The binder covered a surface of helices and loops on an SDR family NAD(P)-dependent oxidoreductase from Mycobacteriales, where hydrophobic patches lay among charged side chains. The 70-residue minibinder had two helices and a C-terminal tail. Its first helix made most of the contacts, while the tail ran along the target's loops.

Target sequence: MTSTVLYENSSDIRDLEGKVVVVTGATGGLGAAMARSFAAAGARLVLTGRNADAGDTLVRSLSEEGAQAWFCPGDLREVATTENIRSLVVEHLEGRIDVVVLNAGVISFGPLTDMTTEQYDDMMNVNVRAPWMCIRELHSLIADGGSVLVTSSVSAFTYFPGEGVYCMTKAAVSQMVRALAVELGGRGIRVNAICPGVIDEAGMSHDAFADTDDPEAESRNAAAISPLRRNGQPHDVSRAAVYLASDASAFITGSSLVIDGGVSIPRLIPT

Starting binder: MTKEERKEKKKRLFLRYLLMRFMLQQKASIGDLEEYEKLLKKFKKFFKKFKKFLKKYSDDDDDHGRVEIN

A model of the two together, with the target as the first chain:
């Protein structure tokens, strides 16, 4: 024993021991981070994503750490993907889901009046229709006392030029979260959104300014605009996801948790 | 450029987009018009290149010039 707070900072803290967690969009950076945090908290995982090679690699990595995980490749715009998740849970997991994480999302840019129907339909199908359909198909397998998490955005309640349709999709899922929280509340199932800010996967922020005269200074100055004076890391989000998935948040439903270091807060005074 | 290299570049460009977007909102919020205009010019140049990149590789990625987030 080398620390007086070991269990508070250790993988031995298992708030989700034995829980079955479905994570959509699991092969992206944030999705994979959540999968790893759920596994470290004791969960058994069903992971989905379009990238089968990345999914298989993630499952192998989790298995090497002692976790039980399955990968269901597929596109959540296709109902067959959700049907395959359902079949896997029935066959291998006693027909029980404790947590569903709806994480996949896409953005295309343009003024609302220039948006093509293809761009509009793509964003609506991925960001709104797929998570709705996923819950429609899985809700009967979600255990009483379960938890549903939706990755939303500050764009659900703010606007930036060129993000109009994306903002529409995030506002729609934010209302879906409230509707599901009311409808599923009688079963003790909680439904909440997480709204990440700027998340710096593996220090990509430095490389993001590589074509400038001083990439390190530009990256540092950009990160410093948040009140917490840094970009988020994937674990800043995934730890909050574990909390909202666990019984520690048993009285929280219909809520949106902003995890952005304060960057989205309007400020009228130079900092 | 390989598909994996394009995916990584798309992530880096989107991260820069997010950072510049919030920097613009901050400058507008505090009313620093001169700094806002300077940053806006840099943003427009960057964003034009970013959109051009998304369009150039849209057919190769089957993602129609979108950015996958999360």
């Amino acid at each position: 024993m080398t620390s007086t707070v070991l269990y508070e900072n250790s993988s031995d803290i298992r708030d989700l021991e034995g829980k079955v967690v479905v994570v959509t969009g699991a092969t992206g950076g944030l999705g994979a981070a959540m999968a790893r945090s759920f596994a470290a908290a004791g969960a058994r995982l069903v992971l989905t994503g379009r990238n089968a090679d990345a999914g298989d690699t993630l499952v192998r990595s989790l298995s090497e750490e002692g976790a039980q995980a399955w990968f269901c490749p597929g596109d959540l715009r296709e109902v067959a993907t959700t049907e395959n998740i359902r079949s896997l849970v029935v066959e291998h997991l006693e027909g029980r889901i404790d947590v569903v994480v709806l994480n996949a999302g896409v953005i295309s840019f343009g003024p609302l009046t220039d948006m093509t129907t293809e761009q509009y339909d793509d964003m609506m199908n991925v960001n709104v229709r797929a998570p709705w359909m996923c819950i429609r198909e899985l809700h009967s397998l979600i255990a009483d006392g379960g938890s549903v998490l939706v990755t939303s955005s500050v764009s659900a309640f703010t606007y930036f030029p060129g993000e109009g349709v994306y903002c529409m999709t995030k506002a729609a899922v934010s209302q879906m979260v409230r509707a599901l929280a009311v409808e599923l509340g009688g079963r003790g199932i909680r439904v909440n959104a997480i709204c990440p800010g700027v998340i710096d996967e593996a220090g990509m922020s430095h490389d993001a300014f590589a074509d400038t005269d001083d990439p390190e200074a530009e990256s540092r100055n950009a990160a410093a605009i948040s009140p917490l004076r840094r970009n988020g890391q994937p674990h800043d989000v995934s730890r909050a996801a574990v909390y909202l998935a666990s019984d520690a948040s048993a009285f929280i439903t219909g809520s949106s948790l902003v995890i952005d270091g304060g960057v989205s807060i309007p400020r009228l005074i130079p900092t | 450029m390989t598909k994996e290299e394009r995916k990584e570049k798309k992530k880096r460009l989107f991260l820069r987009y997010l950072l510049m977007r919030f920097m613009l909102q901050q400058k507008a919020s505090i009313g620093d018009l001169e700094e806002y205009e300077k940053l806006l010019k840099k943003f427009k140049k960057f964003f034009k290149k970013f959109k051009k990149f998304l369009k150039k590789y849209s057919d190769d990625d089957d993602d129609h010039g979108r950015v996958e987030i999360n």

All structures were computed, and every verdict on binding came from a prediction rather than a measurement. Each step mutated the running best. Mutations always refer to the binder, and where several came together, individual explanations are inferences.

## Step 1: K7H, E8I, R21H, F47R

In a word, the prediction for K7H, E8I, R21H and F47R was "worse". On the first helix, H21 still touched target F160 but lost arginine's salt bridge to target E163. On the second, R47 gave up phenylalanine's packing against target F109. These losses probably mattered more than positions 7 and 8, which had only grazed the target.

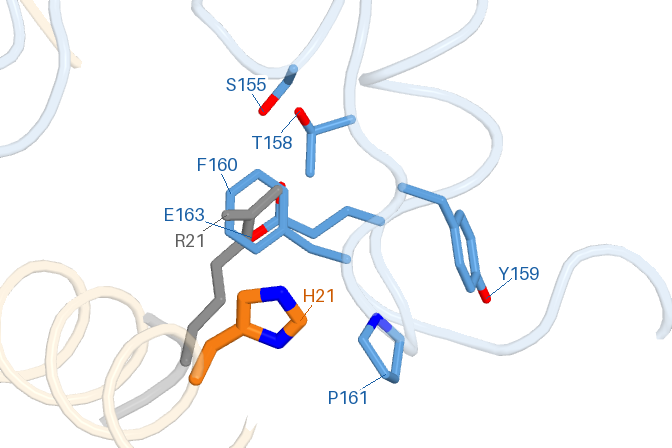
R21H near target F160, P161 and E163, with the old side chain gray, the new one orange and target residues blue. Only one of the repeated predictions is pictured each time, with dashes for its possible hydrogen bonds; the text goes by what most predictions agree on, which may be fewer bonds.

## Step 2: L15F, F50M, L54F

Summary for L15F, F50M and L54F: a large predicted setback. F15 kept leucine's contacts and added target V198, I199 and A208, while M50 and F54 stayed on target F109. Binder K11, however, lost target E201 and M204. The larger ring may have displaced its neighbour, though the contacts did not explain so steep a drop.

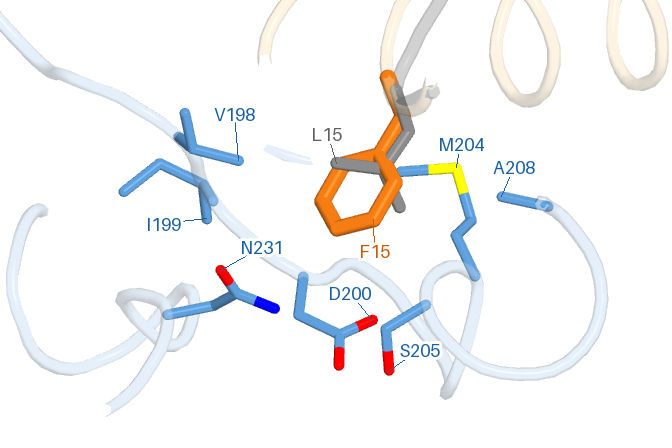
L15F among target V198, I199, D200, M204 and A208.

## Step 3: L19M, I30R, H64F

The L19M, I30R, H64F variant was expected to bind more tightly, and became the running best. Flexible M19 kept target F209 and A222 and reached S219, A223 and N231, leaving target V198 to binder L18. In the tail, F64 packed against target D122, where histidine had made no steady contact. These gains apparently outweighed R30 giving up hydrophobic packing and sitting near the like-charged target R267.

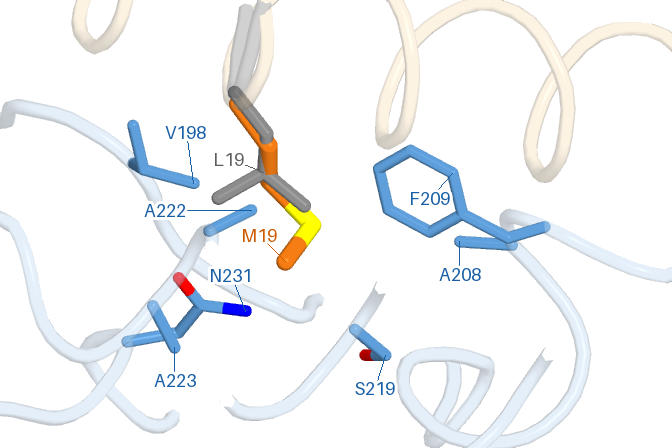
L19M among target F209, S219, A222, A223 and N231.

## Step 4: L18V, R21V, I69F

L18V, R21V and I69F on this target: a severe predicted impairment. The shorter V18 touched target F160 instead of V198, and V21 could not form the salt bridge to target E163. F69 kept its backbone hydrogen bond to target G105 and added packing on V106 and I107, seemingly without compensating.

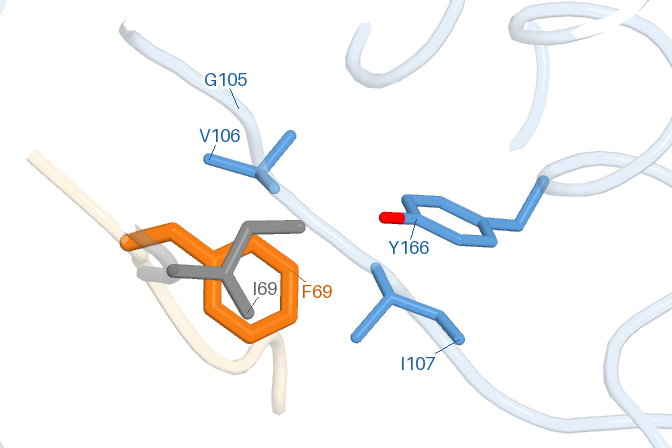
I69F beside target G105, V106, I107 and Y166.

## Step 5: L18Y, M20A, N70W

Relative to the running best, the L18Y, M20A, N70W variant was predicted to bind worse. The terminal N70 had hydrogen-bonded to target G31, N103 and E201; tryptophan kept only packing, against target L30, T151 and P196. A20 lost target F209. Y18 retained target V198 and gained a hydrogen bond to S153, so the other mutations looked the likelier causes.

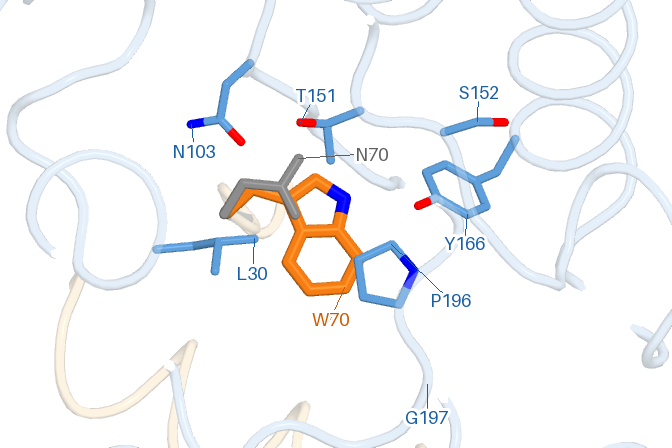
N70W near target L30, N103, T151 and P196.

## Step 6: L18G, R30Q, F50L, E68R

With L18G, R30Q, F50L and E68R built in, the binder was predicted to be a far looser partner. E68R replaced a salt bridge to target R50 with a close approach of positive charges. G18 and L50 barely reached target V198 and F109 respectively, thinning the hydrophobic packing. Q30 escaped the like charge of target R267 but made little contact.

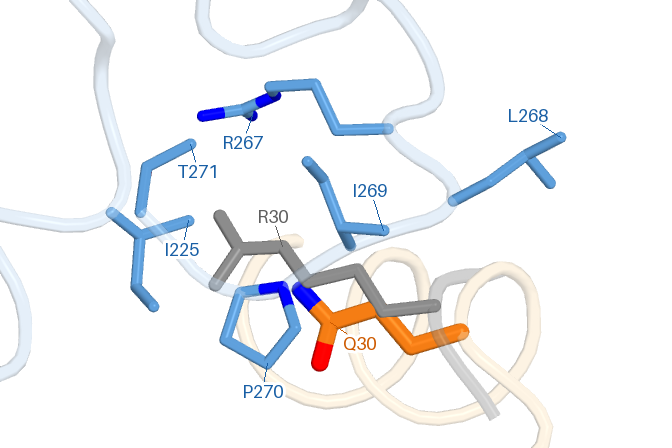
R30Q near target R267, L268 and P270.

## Step 7: M23L, S29D, R30Y, E68V

The one-word forecast for M23L, S29D, R30Y and E68V was "worse". V68 lost the salt bridge to target R50, and D29 lost serine's packing on target P266. L23 kept methionine's partners, while Y30 packed along target P266 to I269 and hydrogen-bonded to the R267 backbone. That added packing apparently did not cover the losses.

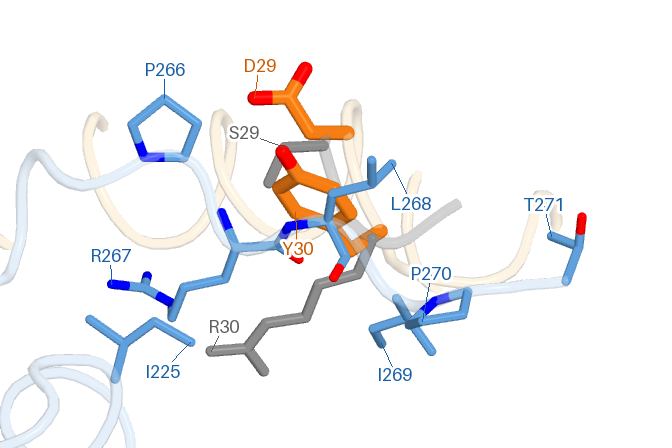
R30Y and S29D beside target P266, R267, L268 and I269.

## Step 8: K7E, R21K, Q26D, E35G

Summary for K7E, R21K, Q26D and E35G: a predicted improvement, carried forward as the running best. D26 traded glutamine's hydrogen bonds to the target backbone for a salt bridge with target R267, plausibly offsetting the positive charge of binder R30 nearby. K21 preserved both the packing on target F160 and the salt bridge to E163. Neither E7 nor G35 made steady contact.

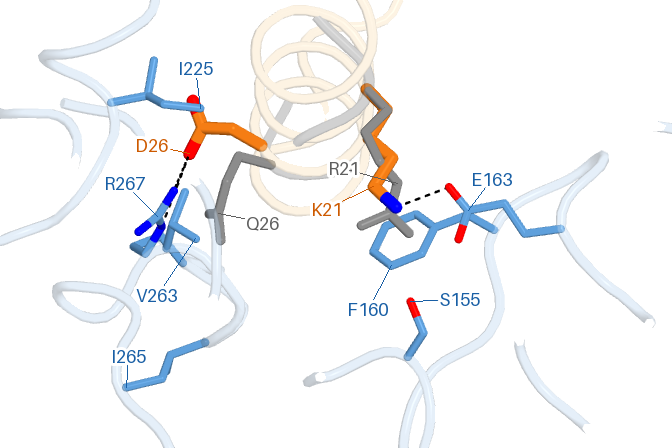
Q26D and R21K with target F160, E163, I225 and R267.

## Step 9: Y17Q, L18R, R66M

The Y17Q, L18R, R66M variant was expected to bind much more weakly. R18 left target V198 for a hydrogen bond to S155 and a salt bridge to E163; tucking a charge into a leucine's place may have been costly. M66 still packed on target V106 and D122 but lost the D122 salt bridge. Q17 kept tyrosine's hydrogen bond to target E163.

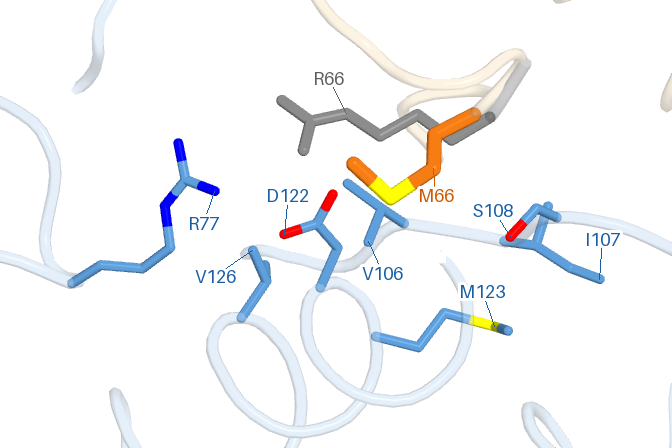
R66M near target V106, I107 and D122.

## Step 10: E8Q, M19A, S58P, E68D

E8Q, M19A, S58P and E68D on this target: a major impairment, as modelled. A19 touched only target F209, giving up S219, A222 and A223. D68 kept its charge but lost target R50, suggesting that glutamate's length mattered. Q8 merely brushed target M204, and P58 made no steady contact, although proline could have disturbed the second helix.

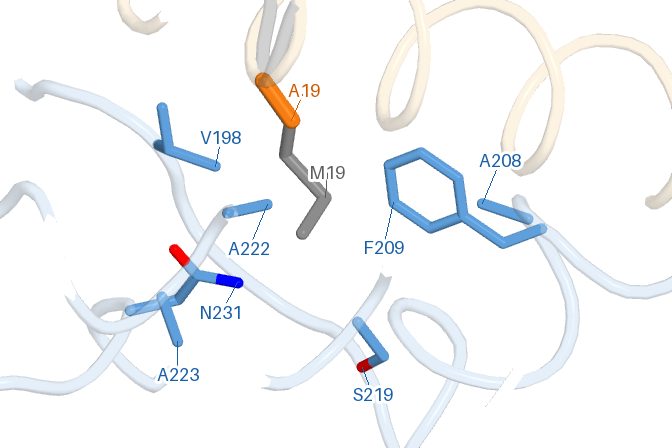
M19A near target F209, S219, A222 and A223.

## Step 11: R6K, K21M, M23Q, F64H

Against the running best, the R6K, K21M, M23Q, F64H variant was predicted to bind far worse. M21 stayed on target F160 but, being uncharged, lost the salt bridge to E163. H64 retained target E118 and D122 while losing its packing and backbone hydrogen bond with Q119. Q23 put a polar group against hydrophobic target A222 and I225. Position 6 stayed clear of the interface.

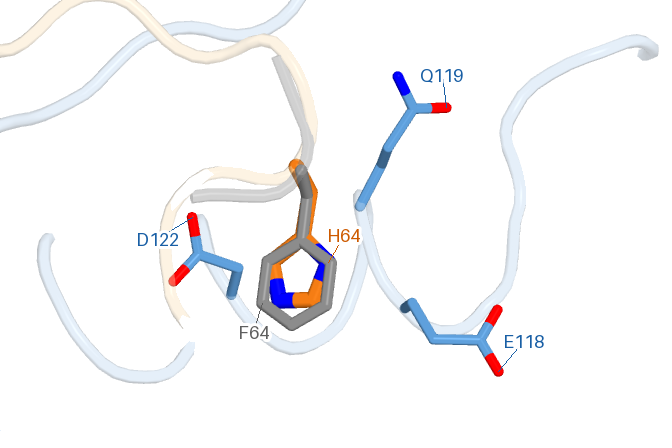
F64H beside target E118, Q119 and D122.

## Step 12: Y17K, D26Y, R30H

Introducing Y17K, D26Y and R30H gave the target a looser predicted partner. Y26 kept target I225 but forfeited the salt bridge to R267, and H30 lost arginine's hydrogen bond to the target I269 backbone. K17 stayed on target F109 and formed a salt bridge to E163, which seemingly fell short of replacing them.

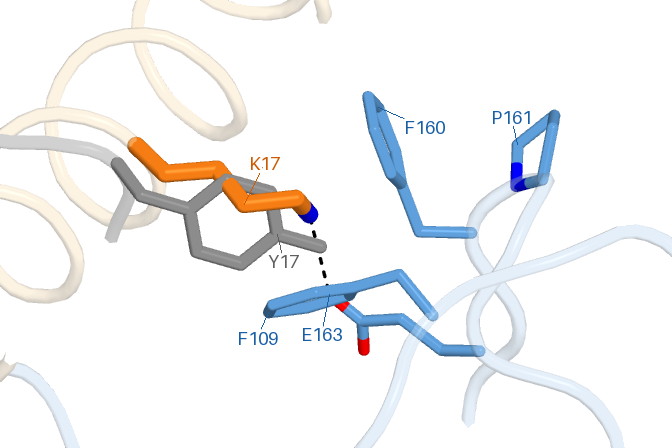
Y17K near target F109, F160 and E163.

## Step 13: R16K, L18R, K21Q, R66M

Put briefly, the prediction for R16K, L18R, K21Q and R66M was "much worse". K16 preserved arginine's contacts, including the salt bridge to target D211. R18 again left target V198 and paired with E163, which Q21 released. M66 spread over more of the target but lacked the D122 salt bridge. Sharing L18R and R66M with step 9 cast suspicion on that pair without separating them.

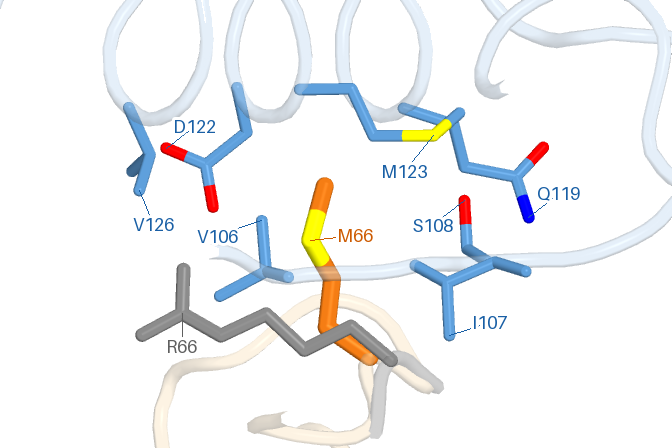
R66M among target V106, I107, S108, Q119, D122 and M123.

## Step 14: R16W, Y17W, N70K

Summary for R16W, Y17W and N70K: a large predicted setback. K70 lost all of asparagine's hydrogen bonds and touched only target G28. W16 kept its packing on target A208 and F209 but lost the salt bridge to D211. W17 retained tyrosine's contacts and added target F160, making it the least likely cause.

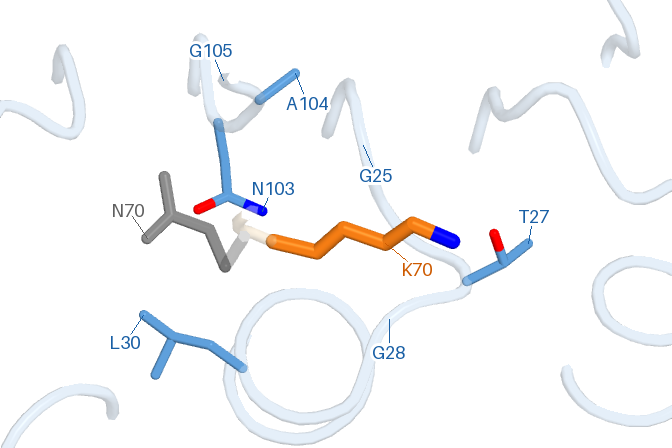
N70K near target G28, L30 and N103.

## Step 15: K21E, R66F, I69N

The K21E, R66F, I69N variant was expected to bind far more weakly. It could not be placed reliably on the target, so its contacts were unknown. Chemically, E21 would have faced the like-charged target E163, F66 could not have formed a salt bridge with target D122, and N69 would have replaced a hydrophobic contact against target Y166.

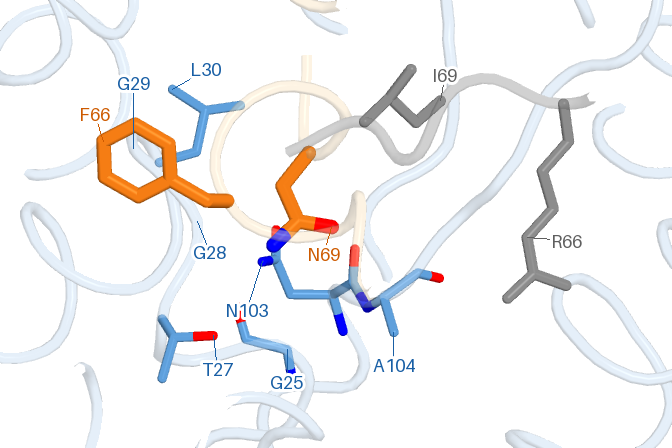
R66F and I69N, with the variant laid onto the earlier design's pose, shown with target G28, L30 and N103.

## Step 16: E8W, M23W, R30S, V67I

E8W, M23W, R30S and V67I on this target: predicted to be a wash, leaving the running best in place. I67 kept the backbone hydrogen bond to target I107 and added packing on F109. W8 and W23 kept their predecessors' partners and reached target A202 and N221 respectively, while S30 made only glancing contact. Gains and losses may have cancelled, or these positions may simply have been tolerant.

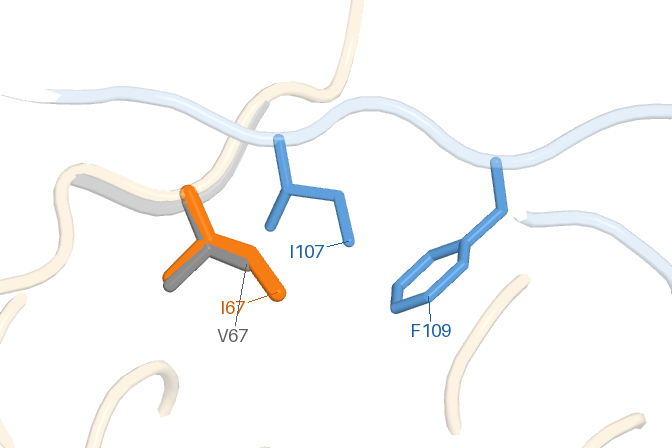
V67I against target I107 and F109.

## The final design

The best design came from step 8 and carried K7E, L19M, R21K, Q26D, I30R, E35G and H64F. It had a confidently modelled interface and was predicted to bind better than the start.

Final binder: MTKEEREEKKKRLFLRYLMMKFMLQDKASRGDLEGYEKLLKKFKKFFKKFKKFLKKYSDDDDDFGRVEIN

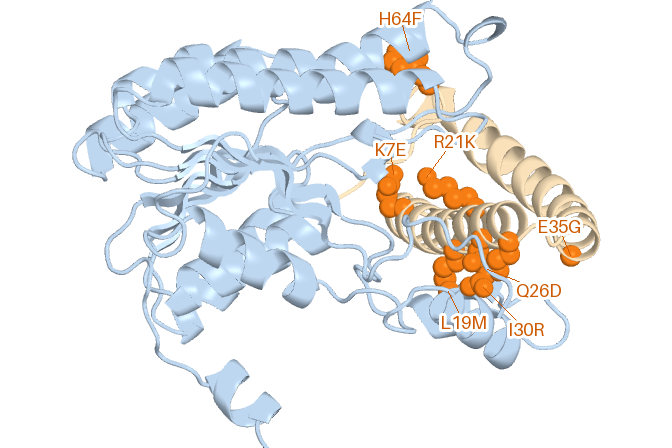
The final complex, with the target pale blue, the binder pale orange and side chains that differ from the start as orange spheres.

## What the target wanted

Along the binder's first helix, the predictions favored hydrophobic side chains: leucines at 15 and 18 against target M204 and V198, and a long methionine at 19 reaching target F209 and A223. Binder F14, Y17, F47, F50 and L54 gathered around target F109. Complementary charges flanked this packing: a base at 16 for target D211, a base at 21 for target E163, and aspartate at 26 for target R267.

In the tail, the predictions favored phenylalanine at 64, arginine at 66 for target D122, and glutamate at 68 for target R50. Binder 67 and 69 held the target through backbone hydrogen bonds and aliphatic packing, with a hydrogen-bonding asparagine at 70. Positions 8, 23, 30 and 67 appeared to allow some variation.

Although no mutation was tested alone, the predictions argued against removing the positive charge at 21 or 66, shortening 19 or 68, replacing L18, or enlarging the terminal residue. Extra contacts elsewhere did not rescue those variants.